# Fitting a nanobody to a Bacteroidota SPOR domain-containing protein

A surface that mixes hydrocarbon with polar groups poses a chemical problem: a binder must cover the greasy parts without stranding hydrogen-bonding groups or charges. The site here, on a SPOR domain-containing protein from Bacteroidota, was of this kind, with leucine and cysteine lying among asparagines and aspartates. All structures and binding outcomes below were predicted by computer, and none was measured.

Target sequence: MAKIAVKTYKEAVEATPDVKNCFQAGLSGLGTNSTKVNAVNTRLFNGSVNIDLCTATKYANENRWDYSFGYNDKAYFIEVHPANTSEVDVVIKKLQWLKNWLSSQAPELNKIKAQTPYYWIQSGKGAILPGSNQARKVAQAGIKPMPSLRLS

Starting nanobody: QVQLVESGGGLVQAGGSLRLSCAASGNISGFILFGWYRQTPGSQRELVATILMVNGKAAGNTNYVDSVKGRFTISGDNAKNTVYLQMSSLKPEDTAVYYCNLRAQAPGRPRYYNYWGQGTQVTVSS

The two are predicted to dock like this:
Amino acid sequence: MAKIAVKTYKEAVEATPDVKNCFQAGLSGLGTNSTKVNAVNTRLFNGSVNIDLCTATKYANENRWDYSFGYNDKAYFIEVHPANTSEVDVVIKKLQWLKNWLSSQAPELNKIKAQTPYYWIQSGKGAILPGSNQARKVAQAGIKPMPSLRLS
Amino acid sequence: QVQLVESGGGLVQAGGSLRLSCAASGNISGFILFGWYRQTPGSQRELVATILMVNGKAAGNTNYVDSVKGRFTISGDNAKNTVYLQMSSLKPEDTAVYYCNLRAQAPGRPRYYNYWGQGTQVTVSS
């Protein structure tokens, strides 16, 4: 069996045809949403990609995910989205799109994803109604919304 | 803000070629999606082609409507915020007003600024 080499975040992005030309240094791919992601050691950020815009030409009518970034050579995937109860179904559809896209079109990014790679960062003060069917969907999907993400 | 200026339209015989240009003025950074759309009287604007520009450079991510694949090519000028549509093997059904569109990341809602040019007429005679 041939040994499978582990790629850096930048190499994994560049090996993914849909996003290969979209690598940005640090958190620049998140634009103004870069302030929603922080870390204990910011030197460990490996770069970022605006997945939504970068894949918009090929997947115009699909529920595309927002962003990816690298931290400590692992891939993370974040969605910045309002956290009202009515938004849960849309975010779940975006997560399903992302998982399908990773497995079919971005295998090198998929190989280096973190142990907990998917995050919903809320873009407002909304909250999901406790005990609702939507709260159950979020729990089953493992993506409880949070106001910001800080990496250790 | 951002202004879009189209040029290159005109009258051409079927089978001929035209090159449309769209220059964006203003400070545009980050991720920018350029598009060409076309419209005939009484119809909605229809997508023709898109190209992704990253930090003023063409990223190579392109998309085309099926009716123009193989005949039209969208490209960007890496030194300028300018996008081109090279149209060849033109047909009378390509006759339309062609509009440049730019989507740029915005800090609020909507999540993207959406800019349109004034349009340039393309007329393909038989």

Residues are numbered sequentially along each chain, not by an antibody scheme, and belong to the binder unless marked as the target's. The nanobody initially met the target with all three of its binding loops (CDR1, CDR2 and CDR3) and part of its framework. Each design was made from, and compared with, the best design so far.

## Design 1

As a variant of the starting nanobody, N55→T/R111→K/Y112→S was predicted to be a much weaker binder. N55 in CDR2 had hydrogen-bonded to target Q24. In CDR3, R111 had formed a salt bridge with target D66, while Y112 had hydrogen-bonded to target D52 and rested against target L53. Shorter side chains may have missed these partners, but the variant had no reliable modelled placement to confirm it.

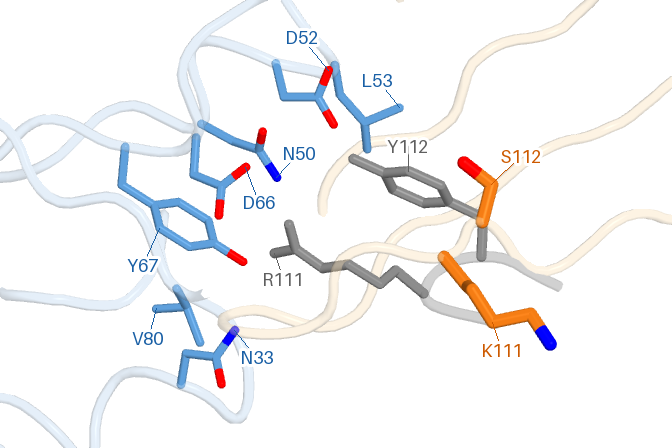
R111→K and Y112→S, overlaid on the earlier pose near target D52, L53 and D66, with old side chains gray, new ones orange and target residues blue. These views use one predicted model apiece and draw its polar contacts as dashes; only those that persist from model to model count as bonds in the text.

## Design 2

All told, the F31→I variant was predicted to bind more weakly. This CDR1 phenylalanine had lain against target C22, Q24, G29, N50 and L53. The new arrangement was uncertain, but a branched isoleucine probably could not cover the same area as a flat ring.

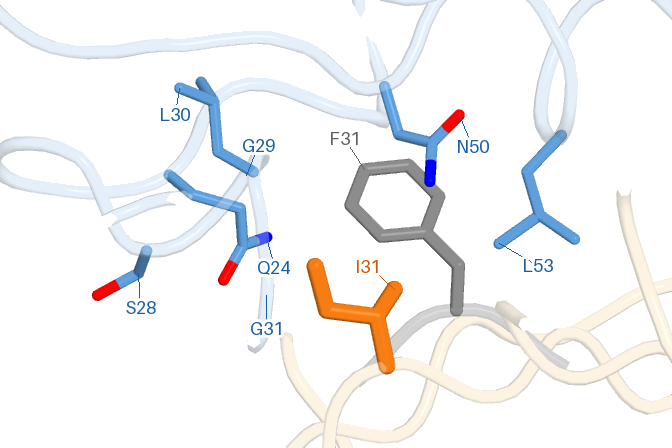
F31→I beside target Q24, G29, N50 and L53.

## Design 3

The R109→M variant's predicted binding underperformed the best design so far. The CDR3 arginine had leaned on target P82. Methionine can also pack against proline, so the old contact did not explain the loss, and the new ones could not be established.

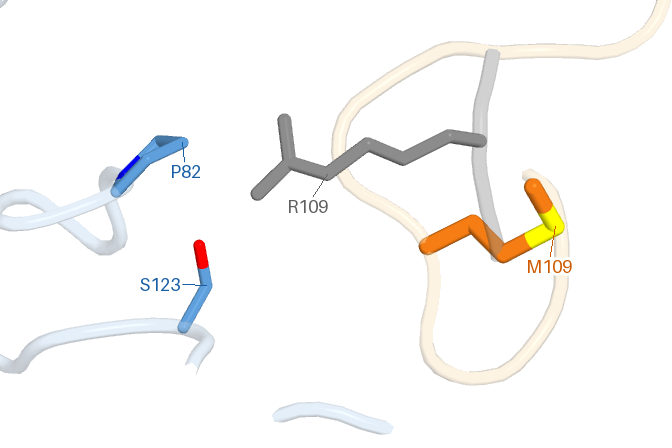
R109→M, overlaid on the earlier pose near target P82 and S123.

## Design 4

V54→I/R111→Y/Y112→V amounted to a large predicted setback. V54 in CDR2 had only grazed target N21 and Q24. The other swaps removed the charge facing target D66 and the hydroxyl bonded to target D52. No dependable pose emerged, and any of the three could have contributed.

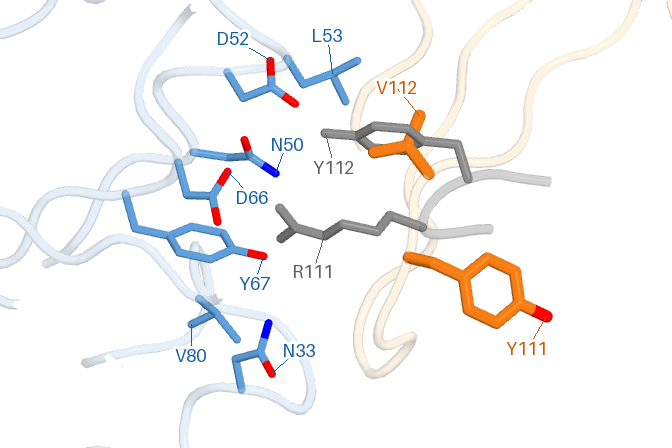
R111→Y and Y112→V near target D52, L53 and D66.

## Design 5

The computed verdict on V54→F was greatly reduced binding. Although valine made so little contact with target N21 and Q24, its position was evidently sensitive. A bulky ring may have crowded that polar edge or disturbed CDR2, though the structure was too uncertain to tell.

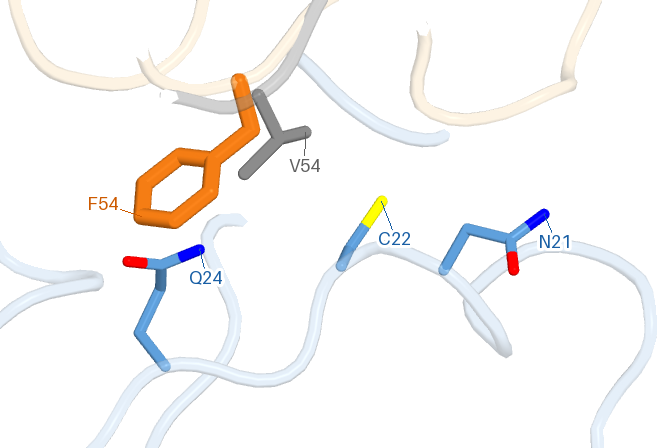
V54→F, overlaid on the earlier pose near target N21, C22 and Q24.

## Design 6

L33→P/L52→A/N55→E was predicted to be a weaker binder than the best design so far. L33 in CDR1 had brushed target L53, A56 and T57, and L52 in CDR2 had packed against target L53 and C54. Proline restricts the backbone, alanine offers little packing surface, and glutamate replaced the amide bonded to target Q24. With placement unresolved, these remained possible causes only.

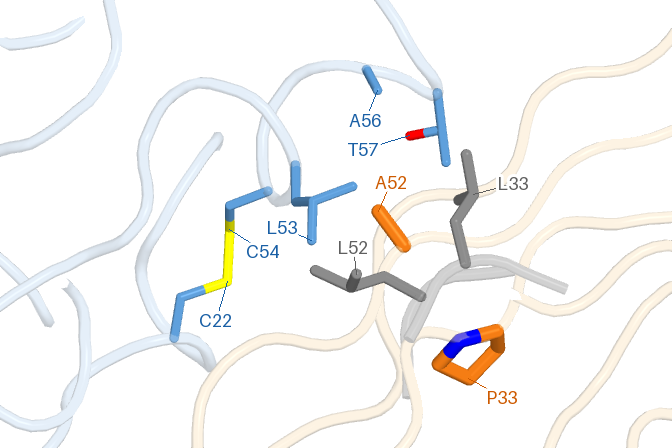
L52→A and L33→P, overlaid on the earlier pose near target L53, C54, A56 and T57.

## Design 7

Overall, the V54→N/Y112→F variant was expected to bind more weakly. Phenylalanine kept the ring that had met target L53 but lacked the hydroxyl that had reached target D52. That suggested a role for the hydroxyl, although the pose was doubtful and the polar swap at position 54 could also have been responsible.

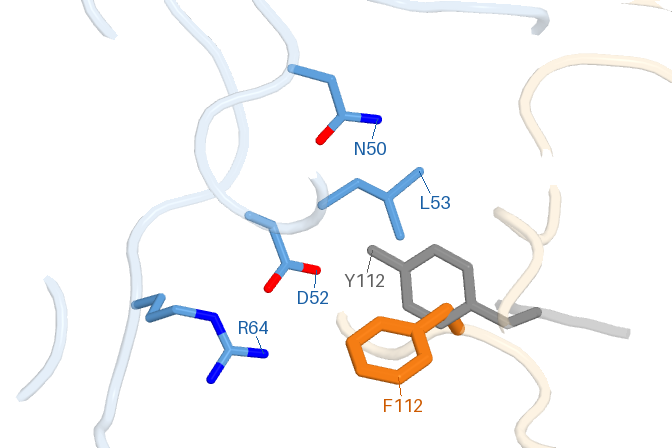
Y112→F beside target N50, D52 and L53.

## Design 8

In the prediction, P107→Q fell short of the best design so far. This CDR3 proline had scarcely reached target T32, and glutamine's position could not be fixed. The contacts offered no explanation; proline's rigidity may have helped shape the loop.

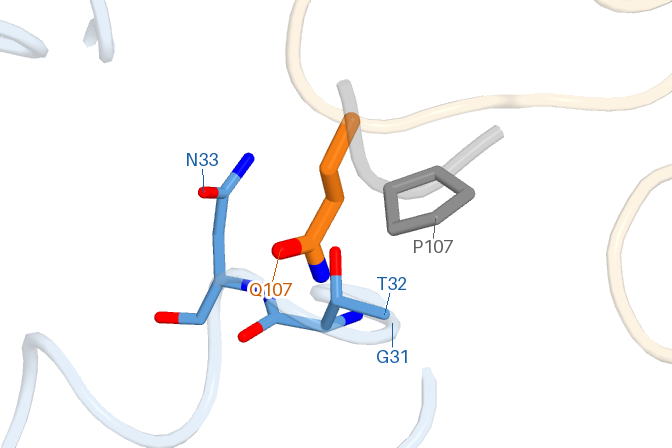
P107→Q, overlaid on the earlier pose near target G31, T32 and N33.

## Design 9

F31→M/L52→F/A59→Y came out as a predicted setback. F31 and L52 had both packed against target L53, while A59 in CDR2 had touched target N21 and bonded to it through the backbone. No trustworthy complex resulted. The new residues were all largely hydrophobic, which suggested that shape mattered as well as greasiness.

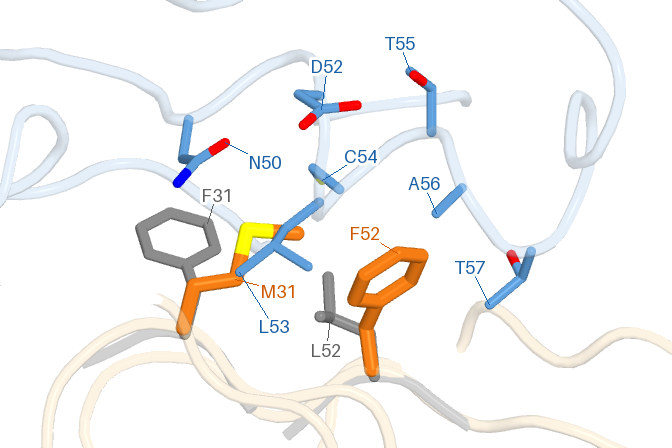
F31→M and L52→F, overlaid on the earlier pose near target N50, L53 and C54.

## Design 10

The verdict on L33→F/R111→N/Y112→M was sharply reduced predicted binding. The swaps enlarged a lightly contacting CDR1 residue and removed the groups that had paired with target D66 and D52. Their effects could not be separated, and the binder's location was uncertain.

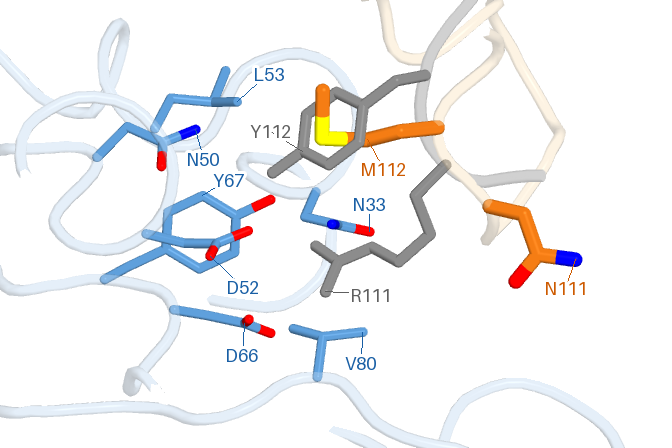
R111→N and Y112→M near target D52, L53 and D66.

## Design 11

Y112→I made a weaker predicted binder than the best design so far. This swap isolated the tyrosine's contribution. Isoleucine might still pack against target L53, but its side chain could not hydrogen-bond to target D52. Hydrocarbon alone seemed insufficient, though no firm pose supported that reading.

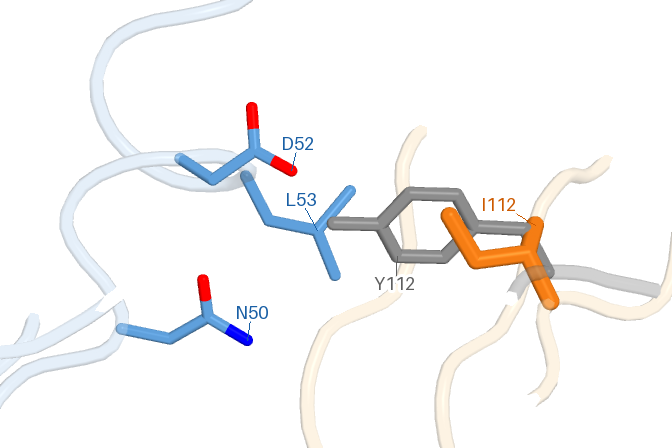
Y112→I, overlaid on the earlier pose near target N50, D52 and L53.

## Design 12

Taken together, L52→I/A59→M/Q105→Y was predicted to bind far more weakly. Q105 in CDR3 had hydrogen-bonded to target N50 and Y67, and tyrosine could hardly copy its amide geometry. The CDR2 swaps also reshaped the residues facing target L53, C54 and N21. The complex was too poorly defined to single out a cause.

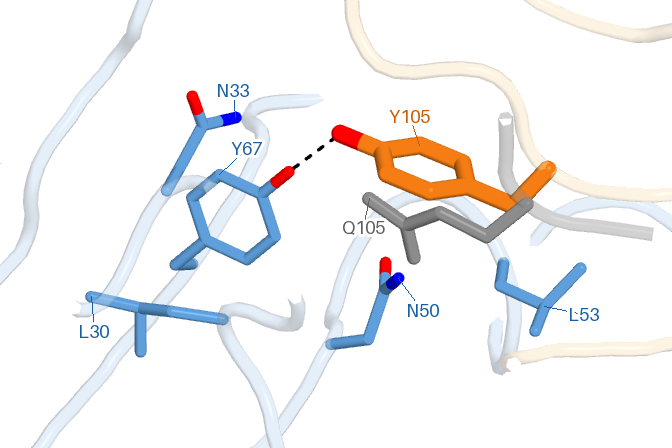
Q105→Y among target N33, N50, L53 and Y67.

## Design 13

The modelled binding of I51→Q/A59→L/R111→W lagged far behind the best design so far. I51 in CDR2 had no lasting target contact and may have supported the nanobody's own fold. Leucine added bulk beside target N21, and tryptophan could not form a salt bridge with target D66. The new contacts remained unknown.

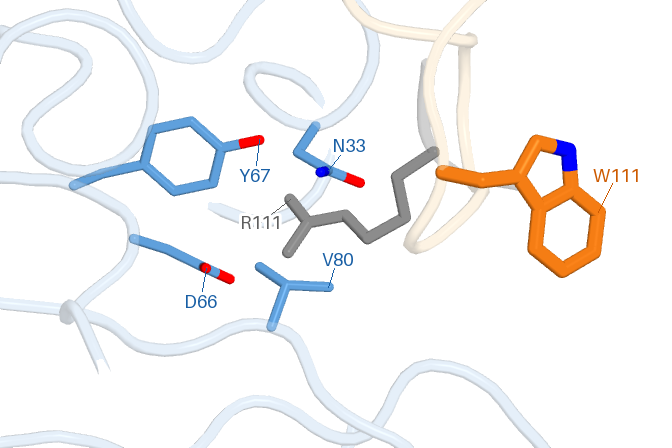
R111→W, overlaid on the earlier pose near target N33, D66, Y67 and V80.

## Design 14

R103→Y/R109→E represented a predicted improvement and became the best design so far. In CDR3, R103 had made no persistent contact, whereas Y103 packed against target L53, a suitable partner for an aromatic ring. E109 gave up arginine's contact with target P82 and bonded to target T32 through its backbone.

Other CDR3 contacts shifted too. Q105 left target N50 and Y67 to pack against and hydrogen-bond with target T32, and R111 lost its salt bridge to target D66. That bridge was therefore dispensable in this arrangement. Neither swap could be credited alone.

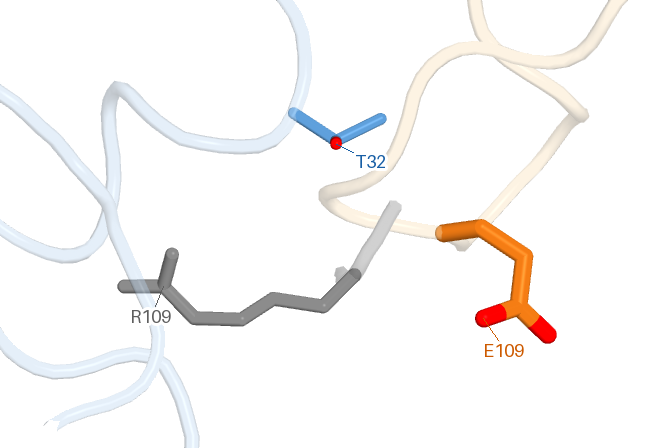
R109→E beside target T32, with the old binder overlaid on the new pose.

## Design 15

The computed verdict on G30→I was greatly improved binding, and the swap was carried forward. This CDR1 glycine had made no steady contact, while isoleucine packed against target Q24 and S28. Even polar residues present carbon surface, which the new side chain probably covered. Replacing flexible glycine may also have steadied the loop beside F31.

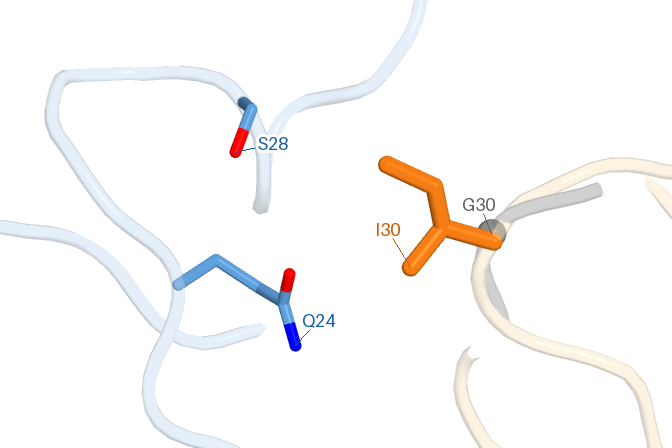
G30→I beside target Q24 and S28.

## Design 16

I30→K/I32→L/Y103→K was predicted to be a weaker binder than the best design so far. K30 still met target S28 but no longer Q24, and L32 in CDR1 lost isoleucine's faint contact with target L53. K103 still packed against target L53 but brought a positive charge close to target R64. Reduced packing and repulsion were both plausible costs, and the swaps were discarded.

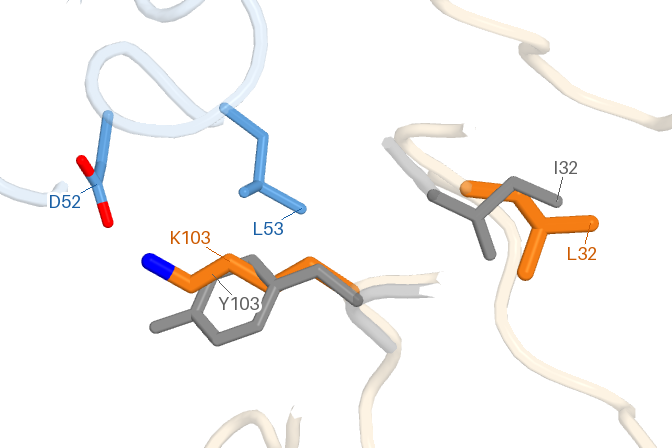
Y103→K and I32→L near target D52 and L53.

## Design 17

All told, the A106→L/P110→D/R111→M variant was predicted to bind more strongly, and all three CDR3 swaps were kept. L106, like alanine, only skimmed target T32. D110 preserved proline's backbone bond to target N33, added a salt bridge with target K36, and both packed against and hydrogen-bonded to target S123. M111 settled against target P82, whereas arginine had by then lacked a steady partner. Y103 also gained a hydrogen bond to target D52.

A carboxylate suits lysine and serine, and methionine suits a proline ring, but the individual contributions were not isolated.

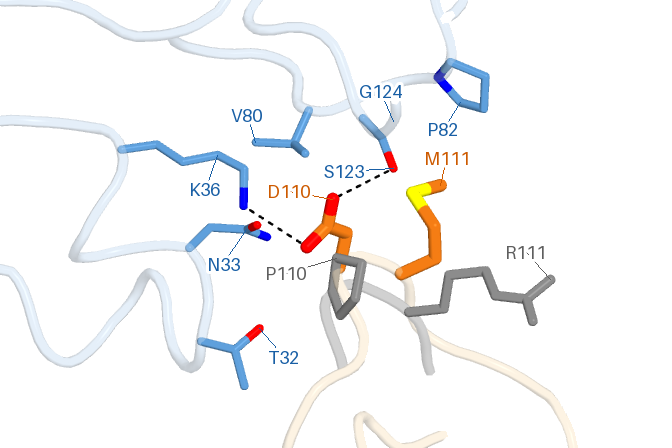
P110→D and R111→M near target N33, K36, P82 and S123.

## Design 18

The Y112→L variant's predicted binding fell far below that of the best design so far. Tyrosine had by now been hydrogen-bonding to target N50 while packing against target L53, and leucine kept only the packing. Q105 also lost its packing on target T32 and its bond to that residue's backbone, and D110 lost its salt bridge to target K36.

Packing gained by I30 on target Q24 and S28, and by F31 on target G29, did not compensate. The tyrosine thus appeared to help position the rest of CDR3.

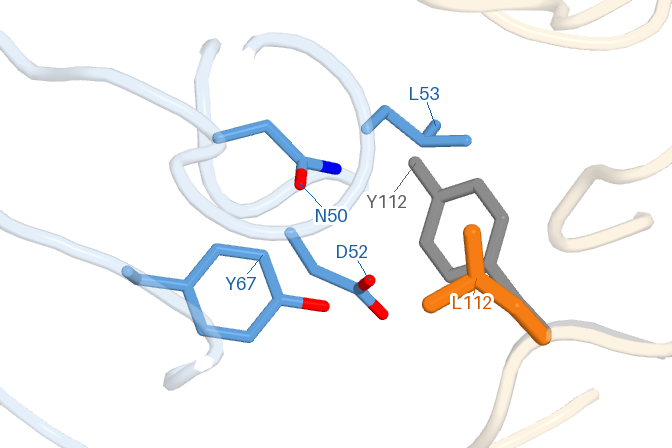
Y112→L beside target N50, D52, L53 and Y67.

## The resulting nanobody

Design 17 was the best overall, carrying G30→I/R103→Y/A106→L/R109→E/P110→D/R111→M. It was predicted to bind far better than the starting nanobody, and its interface was modelled with confidence.

Final sequence: QVQLVESGGGLVQAGGSLRLSCAASGNISIFILFGWYRQTPGSQRELVATILMVNGKAAGNTNYVDSVKGRFTISGDNAKNTVYLQMSSLKPEDTAVYYCNLYAQLPGEDMYYNYWGQGTQVTVSS

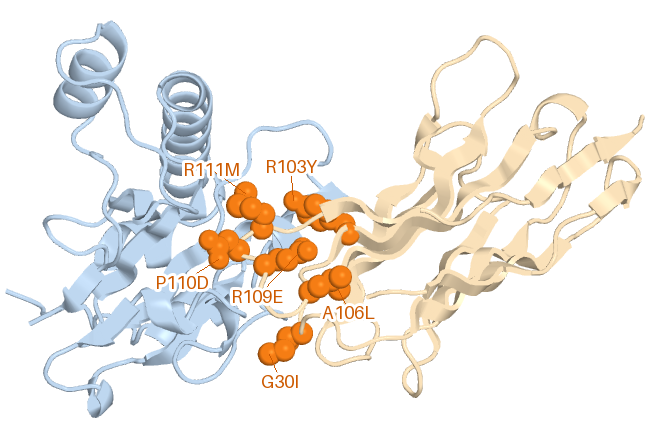
The whole final complex, with the target pale blue, the binder pale orange and side chains that differ from the start as orange spheres.

## What this target wants from a binder

The predictions favored a hydrophobic core around target L53, built from F31, L52, Y103 and Y112. Position 31 did best with its ring, and the tyrosines combined packing with hydrogen bonds to target D52 and N50. Every design that replaced Y112 fared worse. Isoleucine at position 30 gave a large predicted gain on its own, although its packing was not a steady feature of the final complex.

Around this core, the favored design matched polar groups to polar partners: N55 to target Q24, Q105 and the E109 backbone to target T32, and acidic D110 to target K36 and S123. The A59 backbone bonded to target N21, and framework N61 and N63 lay along target C54 and T57. Nonpolar L33 and M111 covered target A56 and P82.

The predictions argued against aliphatic replacements for F31 or Y112, a bulky ring at position 54, and swapping P107 for glutamine. Methionine at position 109 also did poorly in the starting nanobody. Positive charge at position 103 and large side chains at position 59 looked unfavorable too, though these were changed only alongside other swaps.